Biochemist: The starting design is a 73-residue minibinder against a thioredoxin family protein from a Spirochaetales bacterium.

The target is: MSNRISQDRLAKALHDALTWSEFVDRMQVNKDRIEENFRAHQLTASDRAVLSRLPCRLTVLALVHDWCGDVAANLPILARFEEAGYIKLAILEKNPHNTDLGLLYPHRSGEVHIPIYIAYDDQLQEQGHFIERSARLDALMASWTEEFWQKNSQLTRAAEFSQLEESTKTQLLLWLNNRRNEVRDQERSDMAAWLSEGSFKK

The binder is: SQAKVDRLKAEFLKAFAKGKNVGARELFERLMEKEDLMTEELYAKMYKLYRKLMERMADSGDGDGYFFFRRRR

Folding the sequences together gives this model.
């Protein structure tokens, strides 16, 4: 049993944290998108069955910021889990004063990627963490990107996103966003499974 | 490294100045992945420009809401 964030540091983080409604009220960008995703996510009987296996109400510390599209997509899922009583959600807006926290949970690339969700039991012992997106969603996004190019062969492909024409960037991002919206139920199911199976049972 | 922060900052500012809105948004997001290497002053300055970028994108119709209408023509 070993928390990456010390108990003293965790207590400060939880004290400083925002509620879901406070975070949404403070958002300067992506506010319409996060609200749309919250409305679109509704817990099914299957979601509730999975989450009911939790032996306690988890505290989930979320390191996020409003500029991140992945936050706009999946933080609303955790907000629905909180609304239903399965977790307590504690939201920290990333800023230069709390970079120490994100550095403890590097993405496999070695960089800090958000969102970072850290699950704690009712004794504040760390149960697991989640970074950015599930492996399933990563694979889907790669597949959707390749599908985009196959369906739009008239558009000039480039090795790096930054080298694409602006109109192509716009079309690709819209395509990926629309495809992600089509799998909201699967994304939510994967998050529920993470909480109940991956983070808790080792 | 700090050199990557300096390069991403320069690329963001160049894209922003040229009106390459989507590219600038992507560069900002990559820059923010290096937040731990930024001073509070630099962070605040870049975020302020990012908010201007989002206002500019909303005005020009390059934002998320505008994509819906353009796709439906």
């Amino acid at each position: 049993m070993s928390n990456r964030i010390s108990q003293d540091r965790l207590a400060k983080a939880l004290h400083d944290a925002l509620t879901w409604s406070e975070f949404v009220d403070r958002m300067q960008v992506n506010k319409d998108r996060i609200e749309e995703n919250f409305r679109a996510h509704q817990l099914t009987a299957s979601d509730r069955a999975v989450l009911s296996r939790l032996p306690c109400r988890l505290t989930v510390l979320a390191l996020v910021h409003d500029w991140c599209g992945d936050v706009a997509a999946n933080l609303p899922i955790l907000a629905r889990f909180e609304e239903a009583g399965y977790i307590k959600l504690a939201i920290l807006e990333k800023n230069p004063h709390n970079t120490d926290l994100g550095l403890l949970y590097p993405h496999r690339s070695g960089e800090v990627h958000i969102p970072i969700y850290i699950a704690y039991d009712d004794q504040l012992q760390e149960q697991g963490h989640f970074i950015e997106r599930s492996a399933r969603l990563d694979a889907l996004m790669a597949s959707w990107t390749e599908e985009f190019w196959q369906k739009n062969s008239q558009l000039t492909r480039a090795a790096e996103f930054s080298q694409l024409e602006e109109s192509t960037k716009t079309q690709l991002l819209l395509w990926l966003n629309n495809r992600r919206n089509e799998v909201r139920d699967q994304e939510r199911s994967d998050m529920a499974a993470w909480l109940s199976e991956g983070s808790f049972k080792k | 490294s700090q050199a990557k922060v300096d390069r991403l900052k320069a690329e963001f500012l160049k894209a922003f100045a040229k009106g390459k809105n989507v590219g600038a948004r992507e560069l900002f997001e990559r820059l923010m992945e290096k937040e731990d290497l930024m001073t509070e002053e630099l962070y605040a300055k870049m975020y302020k420009l990012y908010r201007k970028l989002m206002e500019r994108m909303a005005d020009s119709g390059d934002g998320d809401g505008y994509f819906f209408f353009r796709r439906r023509r």

How does it sit?

Structural biologist: Every structure and outcome here is predicted, and none is measured. The binder's second and third helices lie against the target, with F28, E29, M32 and Y50 gathered around target W67. The backbone of binder residues 21 to 23 hydrogen-bonds to target E166, while F67 in the binder's tail rests against target T170 and L174.

Biochemist: True or false: with E26Q/F28Y/D36E/Y50F, the binder no longer binds as well as our starting baseline.

Structural biologist: True, predicted binding is far worse. In the baseline, binder E26 meets target F161, D36 meets T99 and L103, and both aromatic rings touch W67. The mutations look conservative, but together they leave no reliable placement, so I can't single one out.

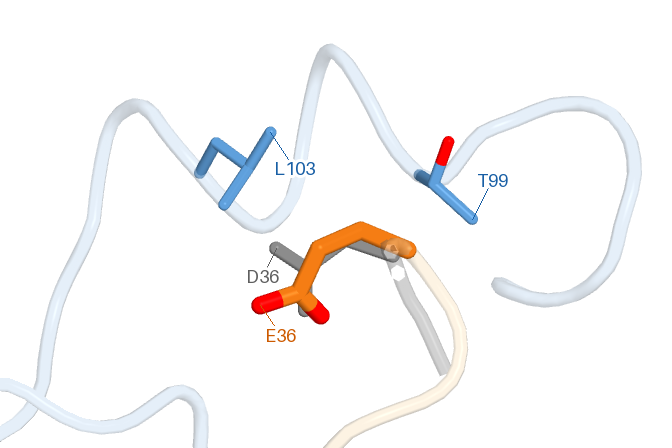
D36E beside target T99 and L103, with the old side chain gray, the new one orange and target residues blue. Dashes in these pictures mark polar contacts in a single prediction; only those that persist from model to model count as bonds in the text.

Biochemist: Does R25Q/F28L/E35I/R51Y improve complementarity?

Structural biologist: No, predicted binding worsens. R25Q removes a positive charge near target R33, but E35I gives up a salt bridge to target K94, and the side chains against target W67 and Q28 also change. The new contacts are uncertain.

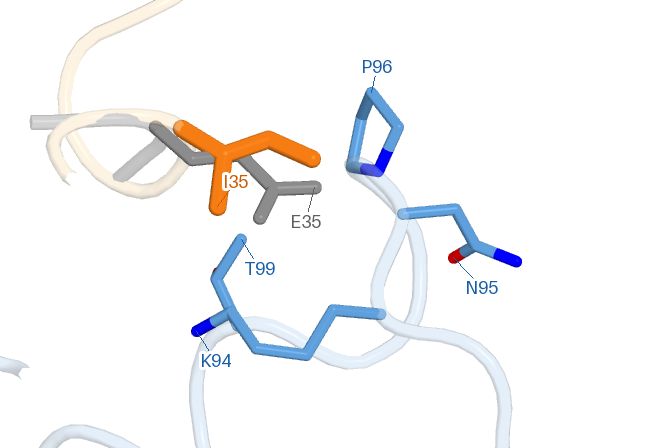
E35I with target K94, N95, P96 and T99.

Biochemist: Would you expect N21L/F28R/M32Q/K34N to loosen the hold?

Structural biologist: Yes, the modelled hold is much looser, with no dependable pose. Polar groups replace two hydrophobic side chains against target W67, and the charge paired with target E111 disappears. Either could contribute.

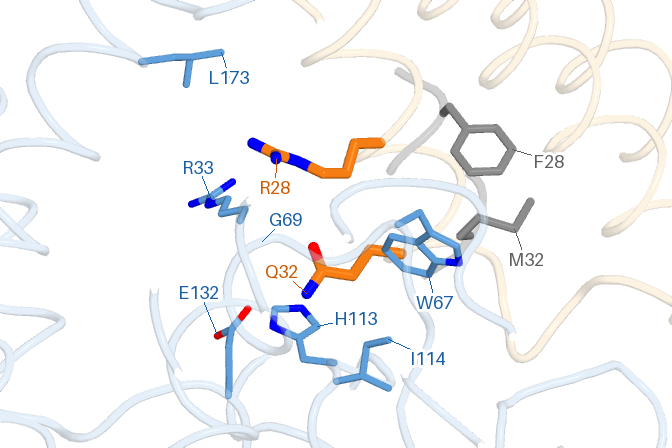
F28R/M32Q laid onto the earlier pose, near target W67, G69 and H113.

Biochemist: Is M32F alone predicted to be the better binder?

Structural biologist: No, it's predicted worse, and its placement is unclear. Flexible methionine may fit against target W67 in a way that a rigid ring cannot.

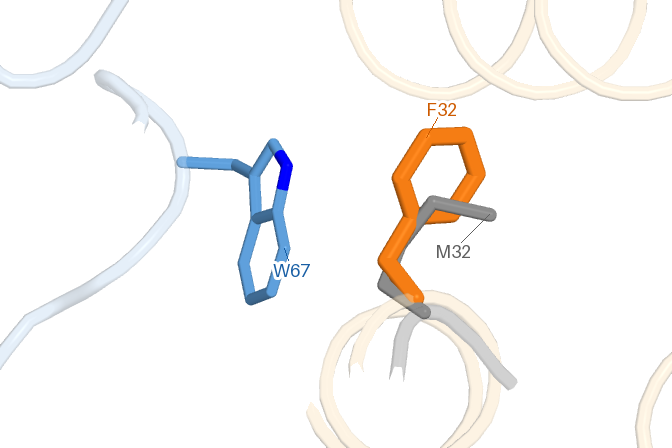
M32F beside target W67.

Biochemist: True or false: N21D/R25Q/Y43F falls short of the baseline.

Structural biologist: True, by a wide predicted margin. Y43F removes the hydroxyl that can hydrogen-bond to target H65, and N21D puts an acid near target E166. Without a trustworthy pose, both are only possible causes.

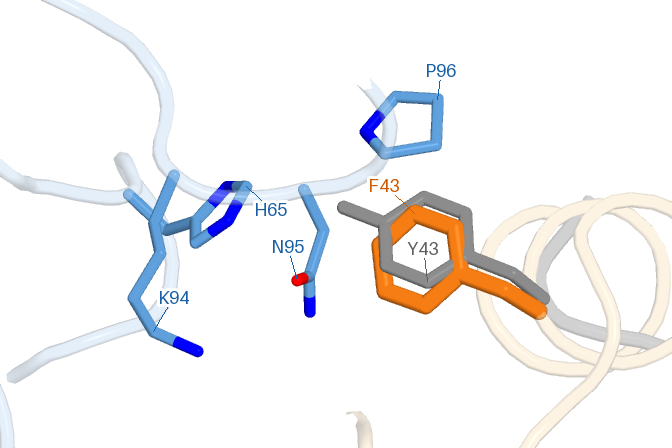
Y43F with target H65, K94, N95 and P96.

Biochemist: Does V22R make a better fit?

Structural biologist: No, computed binding is far worse, and the pose is unresolved. The valine nestles against target K169 and T170. Arginine is probably too long there, and brings positive charge toward that lysine.

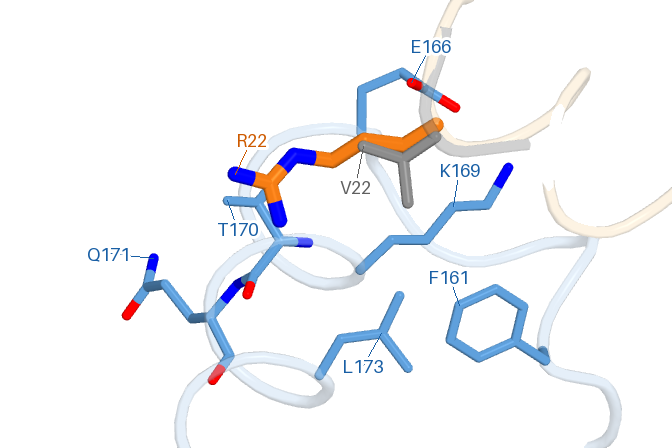
V22R laid onto the earlier pose, near target E166, K169 and T170.

Biochemist: Would V22R/E26K/E35P loosen the hold?

Structural biologist: Yes, greatly, in the prediction, and no clear arrangement emerges. Besides repeating that arginine, it reverses a charge beside target F161 and replaces target K94's salt-bridge partner with proline, which may disrupt the binder's helix.

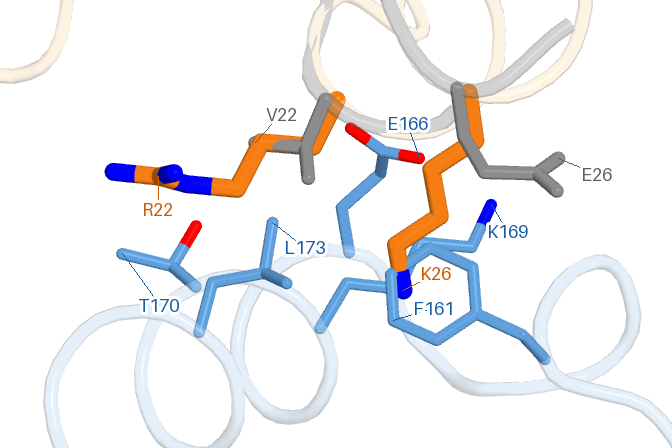
V22R/E26K laid onto the earlier pose, near target F161, E166 and K169.

Biochemist: Is Y43K predicted to bind better?

Structural biologist: No, it's predicted far worse. The tyrosine lies against target P96 and hydrogen-bonds to H65. I can't place the lysine reliably, but it lacks the flat, hydroxyl-tipped ring that seems to suit both jobs.

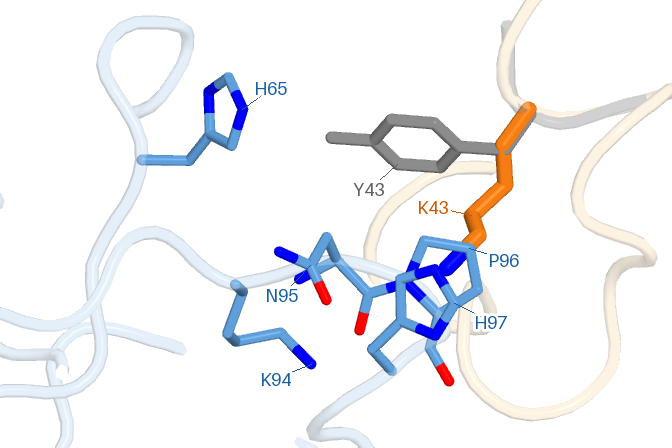
Y43K laid onto the earlier pose, near target H65 and P96.

Biochemist: True or false: K34L binds less well than the baseline.

Structural biologist: True, as modelled. Leucine cannot keep the lysine's salt bridge to target E111. That is a plausible cause, though the variant's position is uncertain.

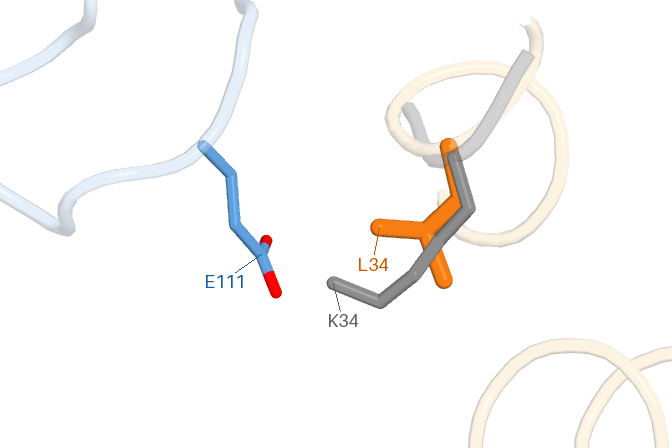
K34L beside target E111.

Biochemist: Does E26K/E35Q/Y47E improve complementarity?

Structural biologist: No, predicted binding drops sharply, with no settled pose. Binder Y47 touches target H65 and hydrogen-bonds to D66, which glutamate might repel. The charge changes beside target F161 and K94 could matter too.

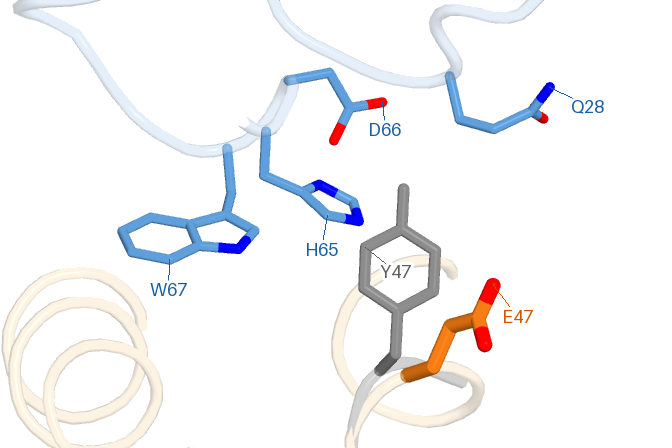
Y47E laid onto the earlier pose, near target Q28, H65, D66 and W67.

Biochemist: Would you expect M32I to weaken the grip?

Structural biologist: Yes, the expected grip is far weaker, and the contacts are undefined. Isoleucine is hydrophobic too, but branches near the backbone. Together with the phenylalanine and glutamine variants, this suggests target W67 prefers a flexible, unbranched, nonpolar neighbour here.

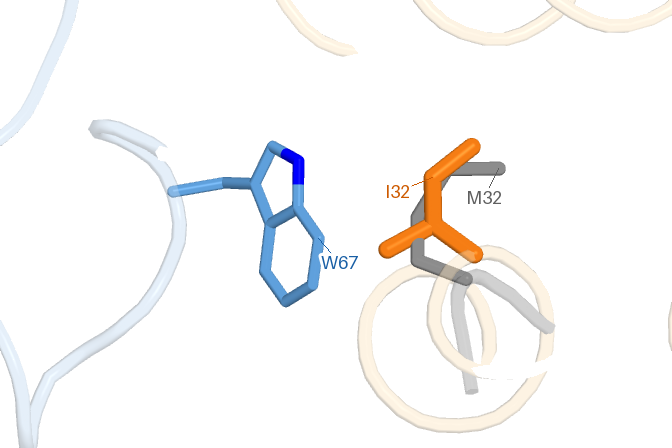
M32I beside target W67.

Biochemist: Is E26L/Y47F/Y50W/R71Y the better binder?

Structural biologist: No, it's predicted far worse and can't be placed with confidence. Binder Y47 loses its hydroxyl near target D66, position 50 grows beside target V29 and W67, and the side chain against target F161 changes. Binder R71 has no stable contact to lose. These effects can't be separated.

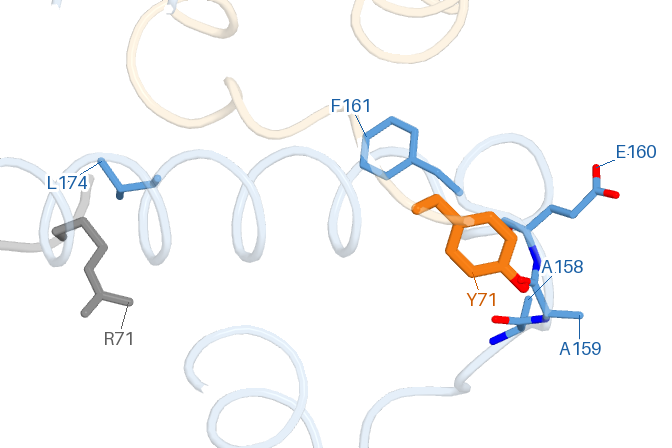
R71Y laid onto the earlier pose, near target A158, A159, E160 and F161.

Biochemist: True or false: Y43R no longer matches the baseline.

Structural biologist: True, computed binding is much weaker, and the pose is doubtful. As with the lysine and phenylalanine variants, I infer that the site by target H65 and P96 favors ring and hydroxyl together.

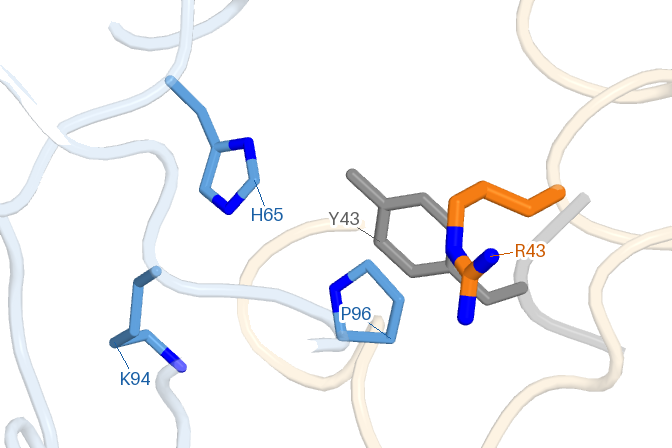
Y43R with target H65, K94 and P96.

Biochemist: Does G23R/E35H/E40L/Y50D improve the fit?

Structural biologist: No, predicted binding is far worse, with no credible placement. Y50D swaps a ring against target V29 and W67 for a small acid. The other mutations may disturb polar contacts with target E166, K94 and H97.

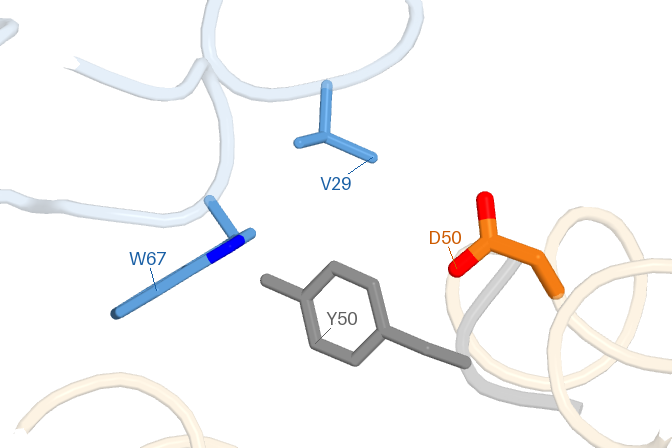
Y50D laid onto the earlier pose, near target V29 and W67.

Biochemist: Would you expect R71W to loosen the hold?

Structural biologist: No, it tightens the predicted hold, and replaces the starting design as the baseline. Where arginine has no lasting partner, tryptophan lies against target T145, F161, L172 and L176 and hydrogen-bonds to T145. Its broad ring probably suits this largely hydrophobic patch.

The pose also shifts. Binder F69 now reaches target M141, L176 and N177, and binder R25 is no longer close to the like charge of target R33.

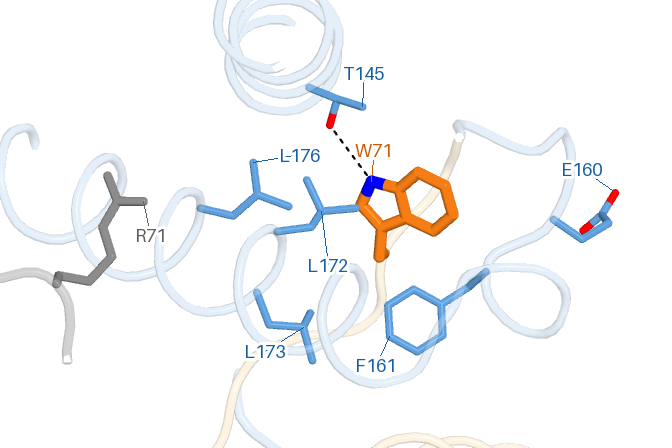
R71W with the old binder laid onto the new pose, near target T145, F161, L172 and L176.

Biochemist: Is R25M/G65S/R70S predicted to be better than that?

Structural biologist: Yes, it's predicted better and becomes the baseline. Binder M25 and S65 just graze target L173 and L174, where their predecessors have no steady partners, and binder V22 picks up target T170.

However, S70 only brushes target R133, giving up the arginine's backbone hydrogen bond there, its salt bridge to E132 and its contact with H113. Binder W71 and R72 lose hydrogen bonds to target T145 and H107. R72 also leaves target R133, which may ease repulsion, but the contacts don't clearly explain the gain.

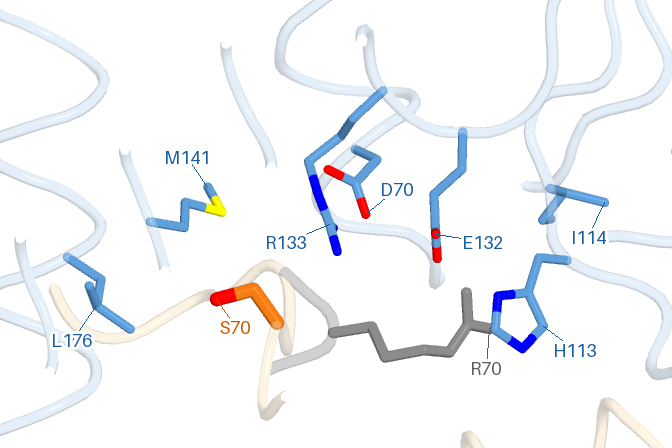
R70S near target H113, E132 and R133.

Biochemist: True or false: adding E29H/E35A/Y66F/R72Y makes it bind less well.

Structural biologist: False, predicted binding improves, and all four mutations carry forward. Binder R72 has no steady partner, whereas Y72 lies among target T145, W149, A159, E160, F161, L164 and L172, and hydrogen-bonds to the backbone of A158. Binder position 66 goes from brushing target R33 to resting on L173 and N177.

Binder H29 keeps the contact with target W67 and adds a hydrogen bond to its backbone. E35A sacrifices the salt bridge to target K94 and the hydrogen bond to N95. The new aromatic packing may outweigh that loss, though this round isolates no mutation.

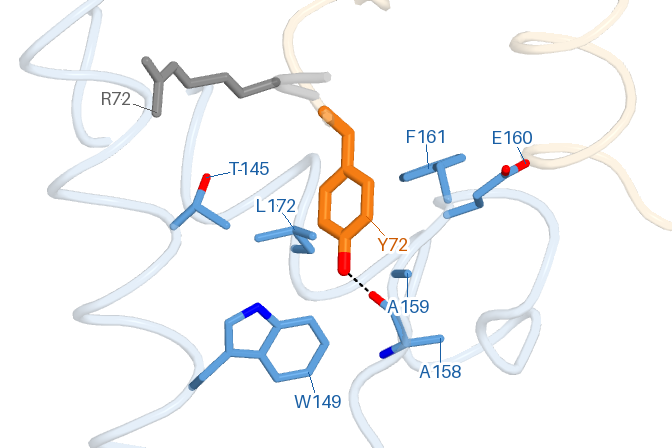
R72Y near target T145, W149, A158 and F161.

Biochemist: Does R51V/A58K/D64L/F68S improve complementarity?

Structural biologist: Yes, modelled binding improves, and the set is kept. D64L turns an acid grazing target R33 into a hydrophobic partner for L173 and L174. Binder V51 keeps the contact with target Q28, and position 58 still has no steady one.

F68S trades contacts with target G69, F161 and L173 for a backbone hydrogen bond to R133. Binder V22 and M25 gain target L173, and E26 gains S162, while binder F66 loses target N177 and F67 loses R33 and A72. Better coverage of the target's leucines may help, but the credit belongs to the set.

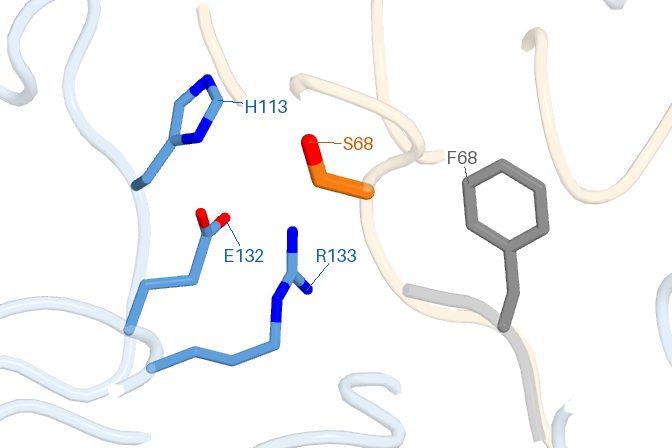
F68S with the old binder laid onto the new pose, near target H113, E132 and R133.

Biochemist: Which design is best overall?

Structural biologist: This last one, predicted to bind far better than the start, with a confidently modelled interface. It carries R25M/E29H/E35A/R51V/A58K/D64L/G65S/Y66F/F68S/R70S/R71W/R72Y.

Its sequence is: SQAKVDRLKAEFLKAFAKGKNVGAMELFHRLMEKADLMTEELYAKMYKLYVKLMERMKDSGDGLSFFSFSWYR

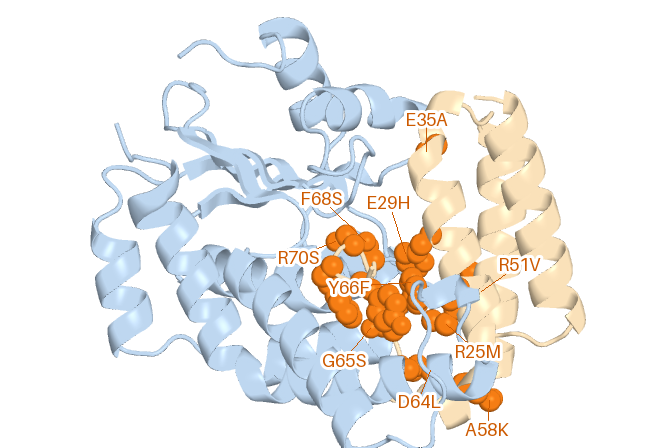
The final complex, with the target pale blue, the binder pale orange and side chains that differ from the start as orange spheres.

Biochemist: So what does this target want from a binder?

Structural biologist: The predictions favor a tail with large aromatic and hydrophobic side chains covering target M141, W149, F161, L172, L173 and L176. Binder W71 has the clearest support, because it is introduced alone. L64, F66, F67, F69 and Y72 share that surface, while serines at 65, 68 and 70 make hydrogen bonds.

On the binder's helices, they favor keeping compact V22 by target K169, flexible M32 and aromatic F28 and Y50 around target W67, and positive K34 opposite target E111. Tyrosines at 43 and 47 combine packing with hydrogen bonds, now to target W67 and K94 for Y43 and to D66 for Y47.

They argue against arginine at 22, phenylalanine or isoleucine at 32, leucine at 34, and lysine or arginine at 43. Not every salt bridge needs preserving, though: those of binder E35 and R70 both disappear in rounds that improve predicted binding.